Interviewer: This site on S-adenosylmethionine decarboxylase proenzyme from Myxococcota mixes small hydrophobic side chains with charged ones, so a nanobody must cover the first without stranding the second.

The target sequence is: MVGTRGRHLVVEYHGCKSTHLDDQAFIRELLCEAAEAAGATVLAVHVHGFEPQGVAGVAVLAESHLSIHTWPEVGYVAADLYTCGDCVPQRAHDVLVAALQAQRCEVMELARGVPGGERSLGLVRLHTENLEPPRVFSRPVAVSEVASADQPEAADARADEAASSASRSRS

The starting nanobody is: QVQLQESGGGLVQPGGSLRLSCAASGDISSINFMGWYRQSPGKQRELVATISKKGRAFHVYSVKGRFTISRENAKNAWYLQMNSLKPEDTGVYYCHAGLGAPYDSWGQGTQVTVSS

Backbone model:
């Protein structure tokens, strides 16, 4: 059976303190390192620098792709971490968190290419990772708004067992 | 198969230092990524630092300037030097080797406790 099943992380990196967000060589090598951490094989990497600043990059993998786009002026990075086969895109995300010096992440996990059902696309979870909470009350009033007032953790309540088992599978 | 053995955890006062060590054995040629993770009480296991096969190290923001990951290729070992320890650094620290999918390899964990 040809395996089309993949895992796709769509990630927002906020408060990135790295001074290399506009460094094309840094981003090129970072994509390679993230791909290797996920167990993927890099076939090609392309990066492009923008005026006045910012970098877009794509790593073409034997197993799909990684992509990144940086906004150095606000410390924001958007990424797609898409792999098929036995790769673990969470490990690519781990590398990016450290390398970008991210303080907060929003992660959407998707199942892609799932065979044999009505849908080949599925939302696995959407959650926030607070990596270093600000020391002042930066409770962003608008963002903790209505829909998820009680929160990422509370929002996972229904999928508690499934989501937490996925989270704990690292051990 | 890769086996990881951690050492160096313990109890230390705030401001103190510890050095964690991880030794790898078995099919070490399959290791493409190395790191340290920690699990604080009531939280999920989180990355602390990683180091690539080429030796490029990254540390999460919360430990920048205080912790340093390093590796010693001749011994198939990597280390986490932890300085200026704070109570929020308390947790179980896990050595990690990325072998590619589907398997990560993890150590048993070593307890680090920072309290007066």
């Amino acid at each position: 059976m040809v395996g089309t099943r993949g895992r796709h992380l769509v990630v927002e990196y906020h408060g990135c303190k790295s001074t290399h967000l506009d460094d094309q060589a840094f981003i090129r090598e970072l994509l390679c390192e993230a791909a290797e951490a996920a167990g993927a094989t890099v076939l090609a990497v392309h990066v492009h620098g923008f005026e006045p600043q910012g970098v877009a990059g794509v790593a073409v993998l034997a197993e799909s792709h990684l992509s990144i786009h940086t906004w150095p002026e606000v410390g924001y990075v958007a990424a797609d971490l898409y792999t098929c086969g036995d790769c673990v895109p969470q490990r690519a995300h781990d590398v990016l968190v450290a390398a970008l010096q991210a303080q907060r992440c929003e992660v959407m996990e998707l199942a892609r290419g799932v065979p044999g059902g009505e849908r080949s696309l599925g939302l696995v979870r959407l959650h926030t990772e607070n990596l270093e909470p600000p020391r002042v009350f930066s409770r962003p009033v608008a963002v903790s708004e209505v829909a998820s007032a009680d929160q990422p953790e509370a929002a996972d309540a229904r999928a508690d067992e499934a989501a937490s088992s996925a989270s704990r599978s690292r051990s | 198969q890769v086996q990881l053995q951690e050492s160096g955890g313990g109890l230390v006062q705030p401001g103190g230092s510890l050095r964690l060590s991880c030794a790898a054995s078995g099919d070490i040629s399959s290791i493409n990524f190395m790191g340290w993770y920690r699990q604080s009480p009531g939280k999920q296991r989180e990355l602390v630092a990683t180091i690539s096969k080429k030796g490029r190290a990254f540390h999460v923001y919360s430990v920048k300037g205080r912790f340093t990951i390093s590796r010693e290729n001749a011994k198939n070992a990597w280390y986490l030097q932890m300085n200026s320890l704070k109570p929020e650094d308390t947790g179980v620290y896990y050595c990690h080797a990325g072998l590619g999918a589907p398997y990560d390899s993890w150590g048993q964990g070593t307890q680090v406790t920072v309290s007066s």

What kind of evidence do we have?

Designer: Every structure and outcome is a computer prediction, untested in the laboratory. Residues are numbered sequentially along each chain, not by an antibody scheme.

Interviewer: The first trial is F33Q, in CDR1. The binder's Phe33 rests on target Ala37 and Val95. What happens?

Designer: Computed binding goes down sharply, and no reliable pose emerges. A polar amide is probably a poor cover for those nonpolar helix residues.

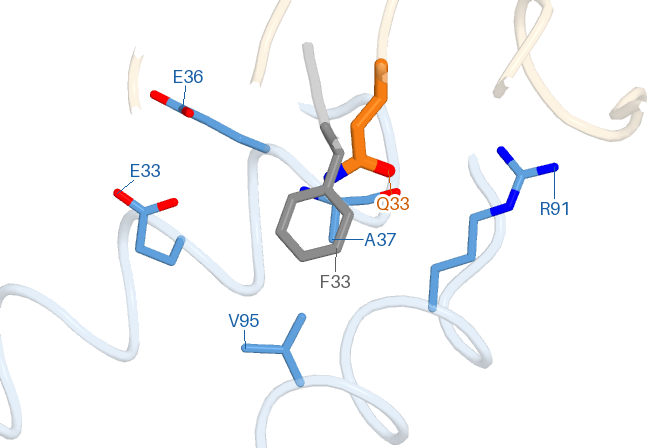
F33Q near target Ala37 and Val95, with the old side chain gray, the new one orange and target residues blue. Only one of the repeated predictions is pictured each time, with dashes for its possible hydrogen bonds; the description keeps to bonds found in a majority of the models.

Interviewer: And R56E, in CDR2? Binder Arg56 lies against target Phe26 and Glu29 and forms a salt bridge with Glu33.

Designer: It ranks far lower, with no dependable placement. Putting a carboxylate beside two glutamates likely turns attraction into repulsion.

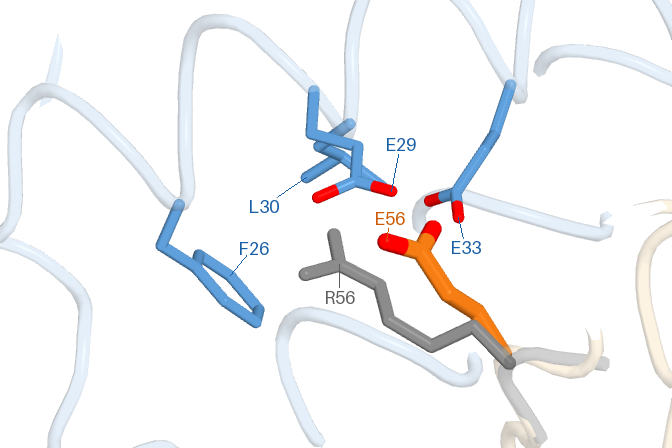
R56E overlaid on the earlier pose, with target Phe26, Glu29 and Glu33.

Interviewer: What about R56Y with H59Q? Besides that arginine, this replaces binder His59, whose backbone hydrogen-bonds to target Gln101.

Designer: The pair underperforms badly in silico, leaving the pose uncertain. Tyrosine may suit the acidic patch poorly, but I cannot separate the two swaps.

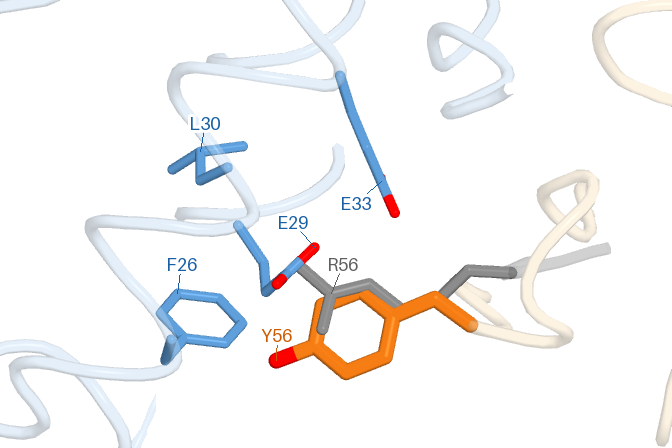
R56Y beside target Phe26, Glu29 and Glu33.

Interviewer: In CDR3, binder Tyr103 has no consistent target contact. How does Y103G fare?

Designer: It comes out ahead in the prediction and becomes the running best. The pose shifts, and the backbones of binder Gly103 and Leu99 hydrogen-bond to target Arg91, which Phe33 now touches too. Binder Ser52 gains a hydrogen bond to target Glu33, while Arg56 loses its salt bridge and its Phe26 contact. Glycine's flexibility may let the loop offer its backbone to the arginine.

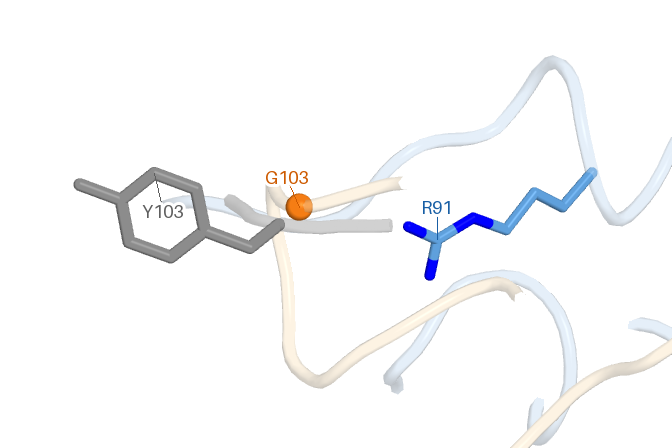
Y103G near target Arg91.

Interviewer: Then N32Y with G103W? Binder Asn32 only grazes target Glu36, Ala37, Gly39 and Arg91, and Gly103 has that backbone bond.

Designer: Together they are predicted to weaken binding greatly, and no convincing complex forms. Either large ring could crowd the area around Arg91.

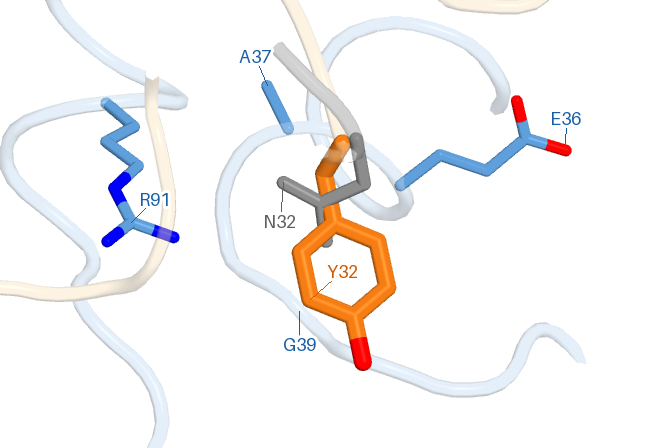
N32Y overlaid on the earlier pose, with target Glu36, Ala37, Gly39 and Arg91.

Interviewer: How about F58V with D104N? Binder Phe58 covers target Phe26, Leu30, Glu33, Val95, Ala98 and Ala99, while Asp104 pairs with Arg91.

Designer: This variant ranks far below the running best and has no trustworthy pose. Valine offers less surface and asparagine removes a charge, so either or both could be responsible.

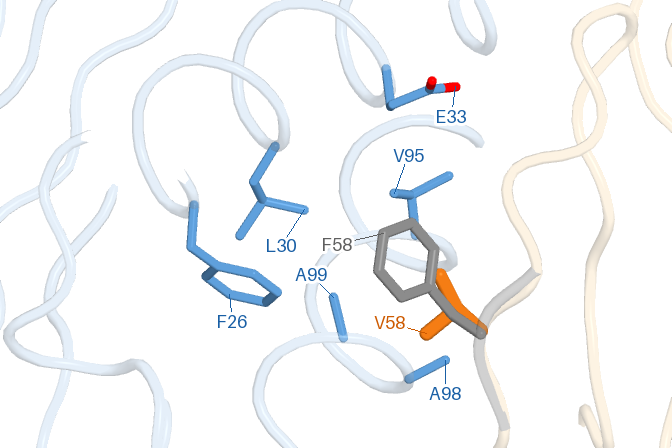
F58V overlaid on the earlier pose, with target Phe26, Leu30, Glu33 and Val95.

Interviewer: And F58Y alone, at that same broadly packed phenylalanine?

Designer: Computed binding goes up, so Tyr58 is carried forward. It keeps most of the packing, though not with Leu30, and hydrogen-bonds to target Glu33. Binder Lys54 and Arg56 gain salt bridges to target Glu29 and Glu33, respectively. The Ser52 and Leu99 hydrogen bonds disappear, as does binder Ser62's contact with target Pro133. Tyrosine seems to suit a boundary between nonpolar and acidic surface, having a ring for one and a hydroxyl for the other.

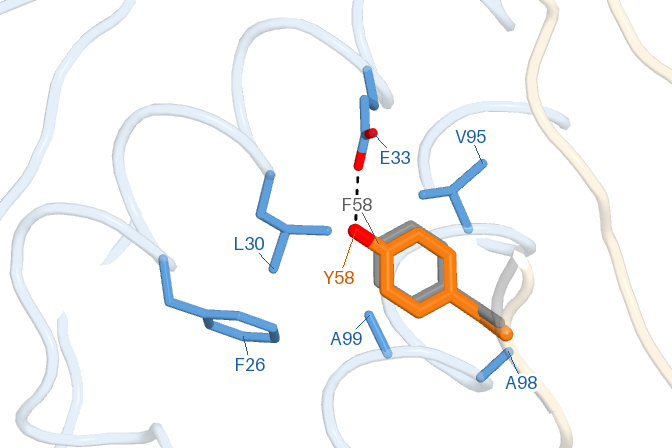
F58Y among target Phe26, Glu33, Val95, Ala98 and Ala99.

Interviewer: Binder Gly100 just brushes target Arg91. What does G100N do?

Designer: It ranks about level, so glycine stays. Asn100 finds no lasting contact, although the pose shifts and Arg91 gains a backbone hydrogen bond from binder Leu99 and a salt bridge with Asp104. Those additions bring no clear predicted benefit, and the contacts don't explain why.

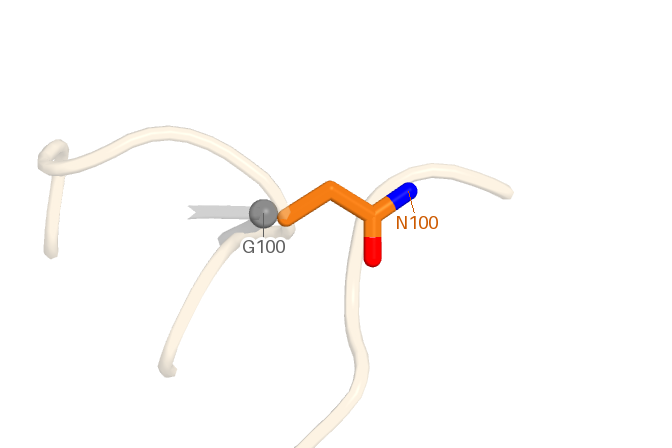
G100N, with no target residue close enough to draw.

Interviewer: Now K54Y with D104Q. Binder Lys54 pairs with target Glu29, and Asp104 is only marginally in contact with Arg91 in the running best.

Designer: The combination comes out far behind in the prediction, without a credible pose. Both swaps remove a charge opposite to the nearby target residue's, and this trial cannot apportion the loss.

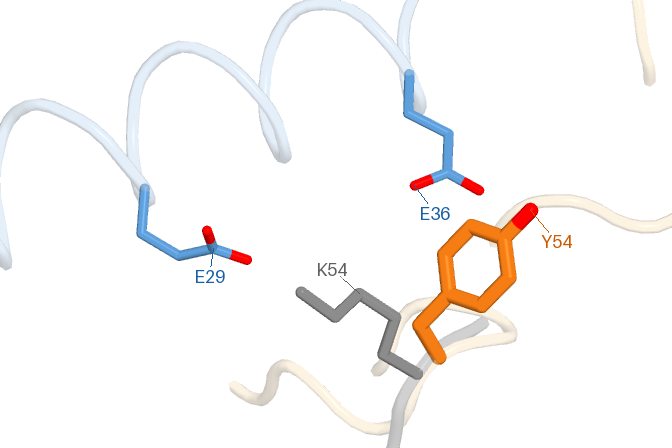
K54Y from the paired swap, overlaid on the earlier pose with target Glu29 and Glu36.

Interviewer: What about K54Y by itself, replacing only that partner of Glu29?

Designer: It also underperforms heavily in silico, again with no settled pose. This swap alone is therefore enough for a large drop, probably because tyrosine cannot supply the salt bridge. The effect of D104Q remains unknown.

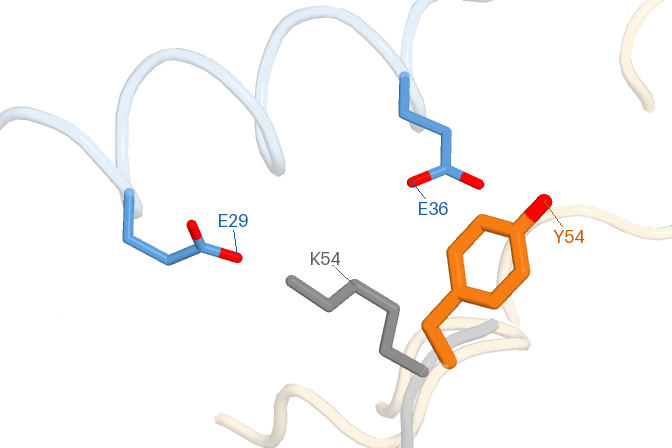
K54Y alone, overlaid on the earlier pose with target Glu29 and Glu36.

Interviewer: And K54E, which reverses the charge facing target Glu29?

Designer: Computed binding goes down steeply, and the nanobody cannot be placed reliably. With target Glu36 also nearby, repulsion plausibly adds to the loss of the ion pair.

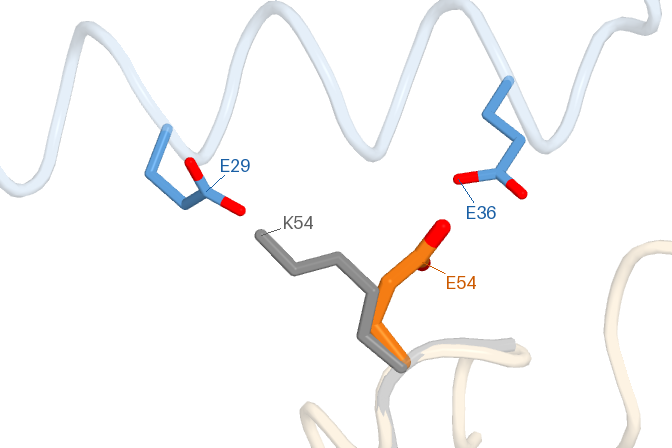
K54E overlaid on the earlier pose, with target Glu29 and Glu36.

Interviewer: Take N32D with T50W. Binder Asn32 skims target Glu36, Ala37, Gly39 and Arg91, and Thr50 hardly reaches Ala98.

Designer: They rank much lower and yield no well-defined complex. Aspartate might repel Glu36, or tryptophan might not fit against the helix. Neither swap is isolated.

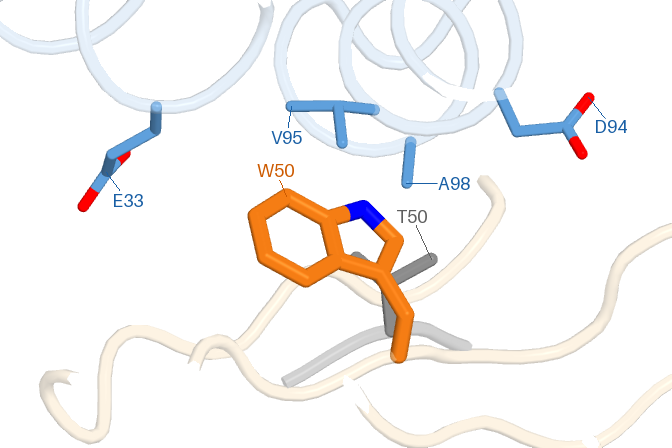
T50W overlaid on the earlier pose, with target Glu33, Asp94, Val95 and Ala98.

Interviewer: What of G98I with D104E? Binder Gly98 and Asp104 each touch target Arg91 only faintly.

Designer: The pair outperforms the running best in silico and replaces it. Ile98 nestles against target Ala37 and Arg91, and Glu104 forms a salt bridge with Arg91. Binder Phe33 trades Arg91 for target Glu33 and Glu36, and Ser52 regains its hydrogen bond. Binder Tyr37 stops packing on target Asp94, and Tyr58 leaves Phe26. Isoleucine may fill a gap while glutamate's extra methylene extends its reach, but neither earns separate credit.

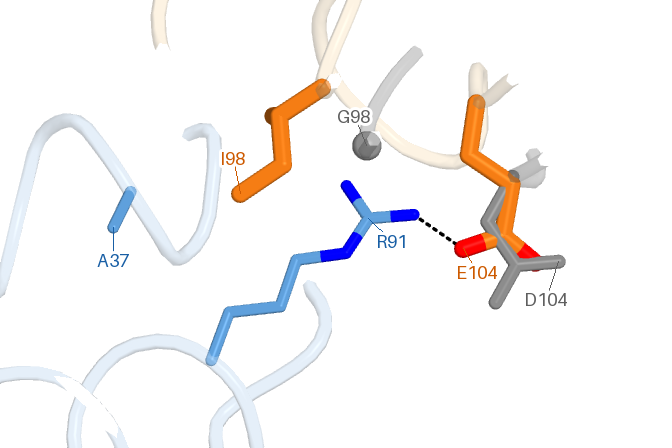
G98I and D104E beside target Ala37 and Arg91.

Interviewer: And R56H? Binder Arg56 now lies against target Glu29 and Glu33, with a salt bridge to the latter.

Designer: Computed binding is essentially unchanged, so arginine stays. His56 touches both glutamates and hydrogen-bonds to Glu33, while binder Tyr58 picks up target Ala98. In this design, a hydrogen bond can apparently stand in for the ion pair.

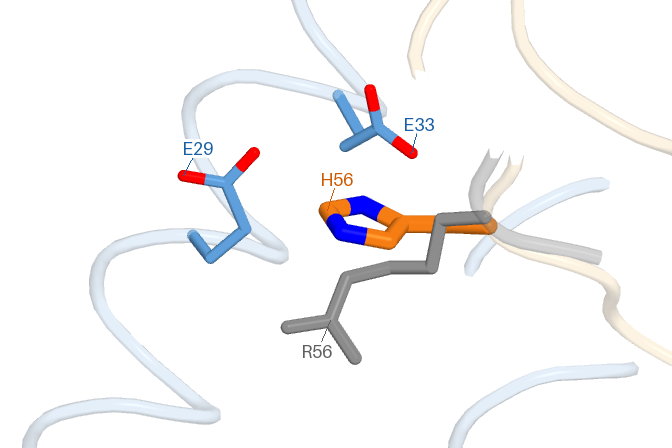
R56H beside target Glu29 and Glu33.

Interviewer: How does K54D fare, in place of the lysine paired with target Glu29?

Designer: It is predicted to weaken binding substantially. The nanobody adopts a different pose, where Asp54 merely grazes target Leu131. Like tyrosine and glutamate, aspartate lacks the positive charge this position appears to need.

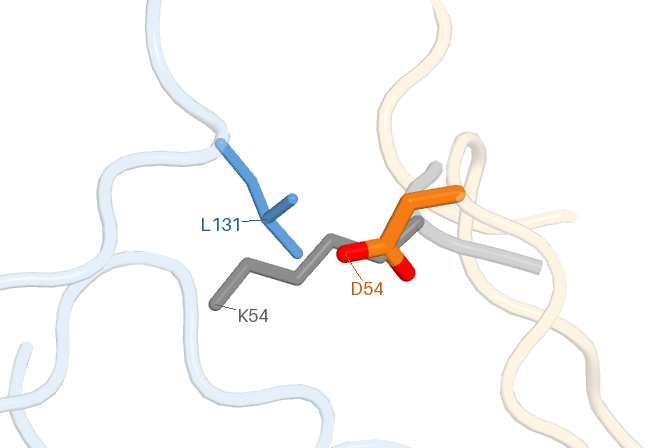
K54D near target Leu131, with the old binder overlaid on the new pose.

Interviewer: Which design is best overall?

Designer: The one carrying Y103G, F58Y, G98I and D104E. It ranks far higher than the start, with a confidently predicted interface.

Its sequence is: QVQLQESGGGLVQPGGSLRLSCAASGDISSINFMGWYRQSPGKQRELVATISKKGRAYHVYSVKGRFTISRENAKNAWYLQMNSLKPEDTGVYYCHAILGAPGESWGQGTQVTVSS

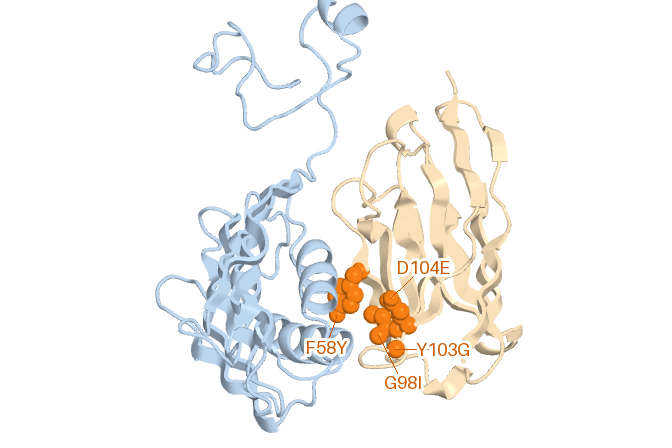
The final complex, with the target pale blue, the binder pale orange and the changed side chains as orange spheres.

Interviewer: So what does this target want from a binder?

Designer: The predictions favor hydrophobic cover for target Ala37 and Val95, supplied by binder Phe33, and a ring with a hydroxyl at binder position 58 to span Val95, Ala99 and Glu33. Facing target Glu29 and Glu33, they favor lysine at binder position 54 and a hydrogen-bond donor, arginine or histidine, at 56.

Around target Arg91, they favor a CDR3 that offers backbone hydrogen bonds, with glycine at 103 and with Ile98 and Glu104 together. Framework residues extend the interface, notably binder Tyr37 and Leu47 at target Asp94 and Tyr61 near Gln101, though no trial varies them.

They disfavor acids at binder positions 54 and 56, tyrosine at 54 and glutamine at 33. Large rings at 32, 50 or 103 and a small side chain at 58 also deserve caution, although that evidence comes mostly from paired swaps.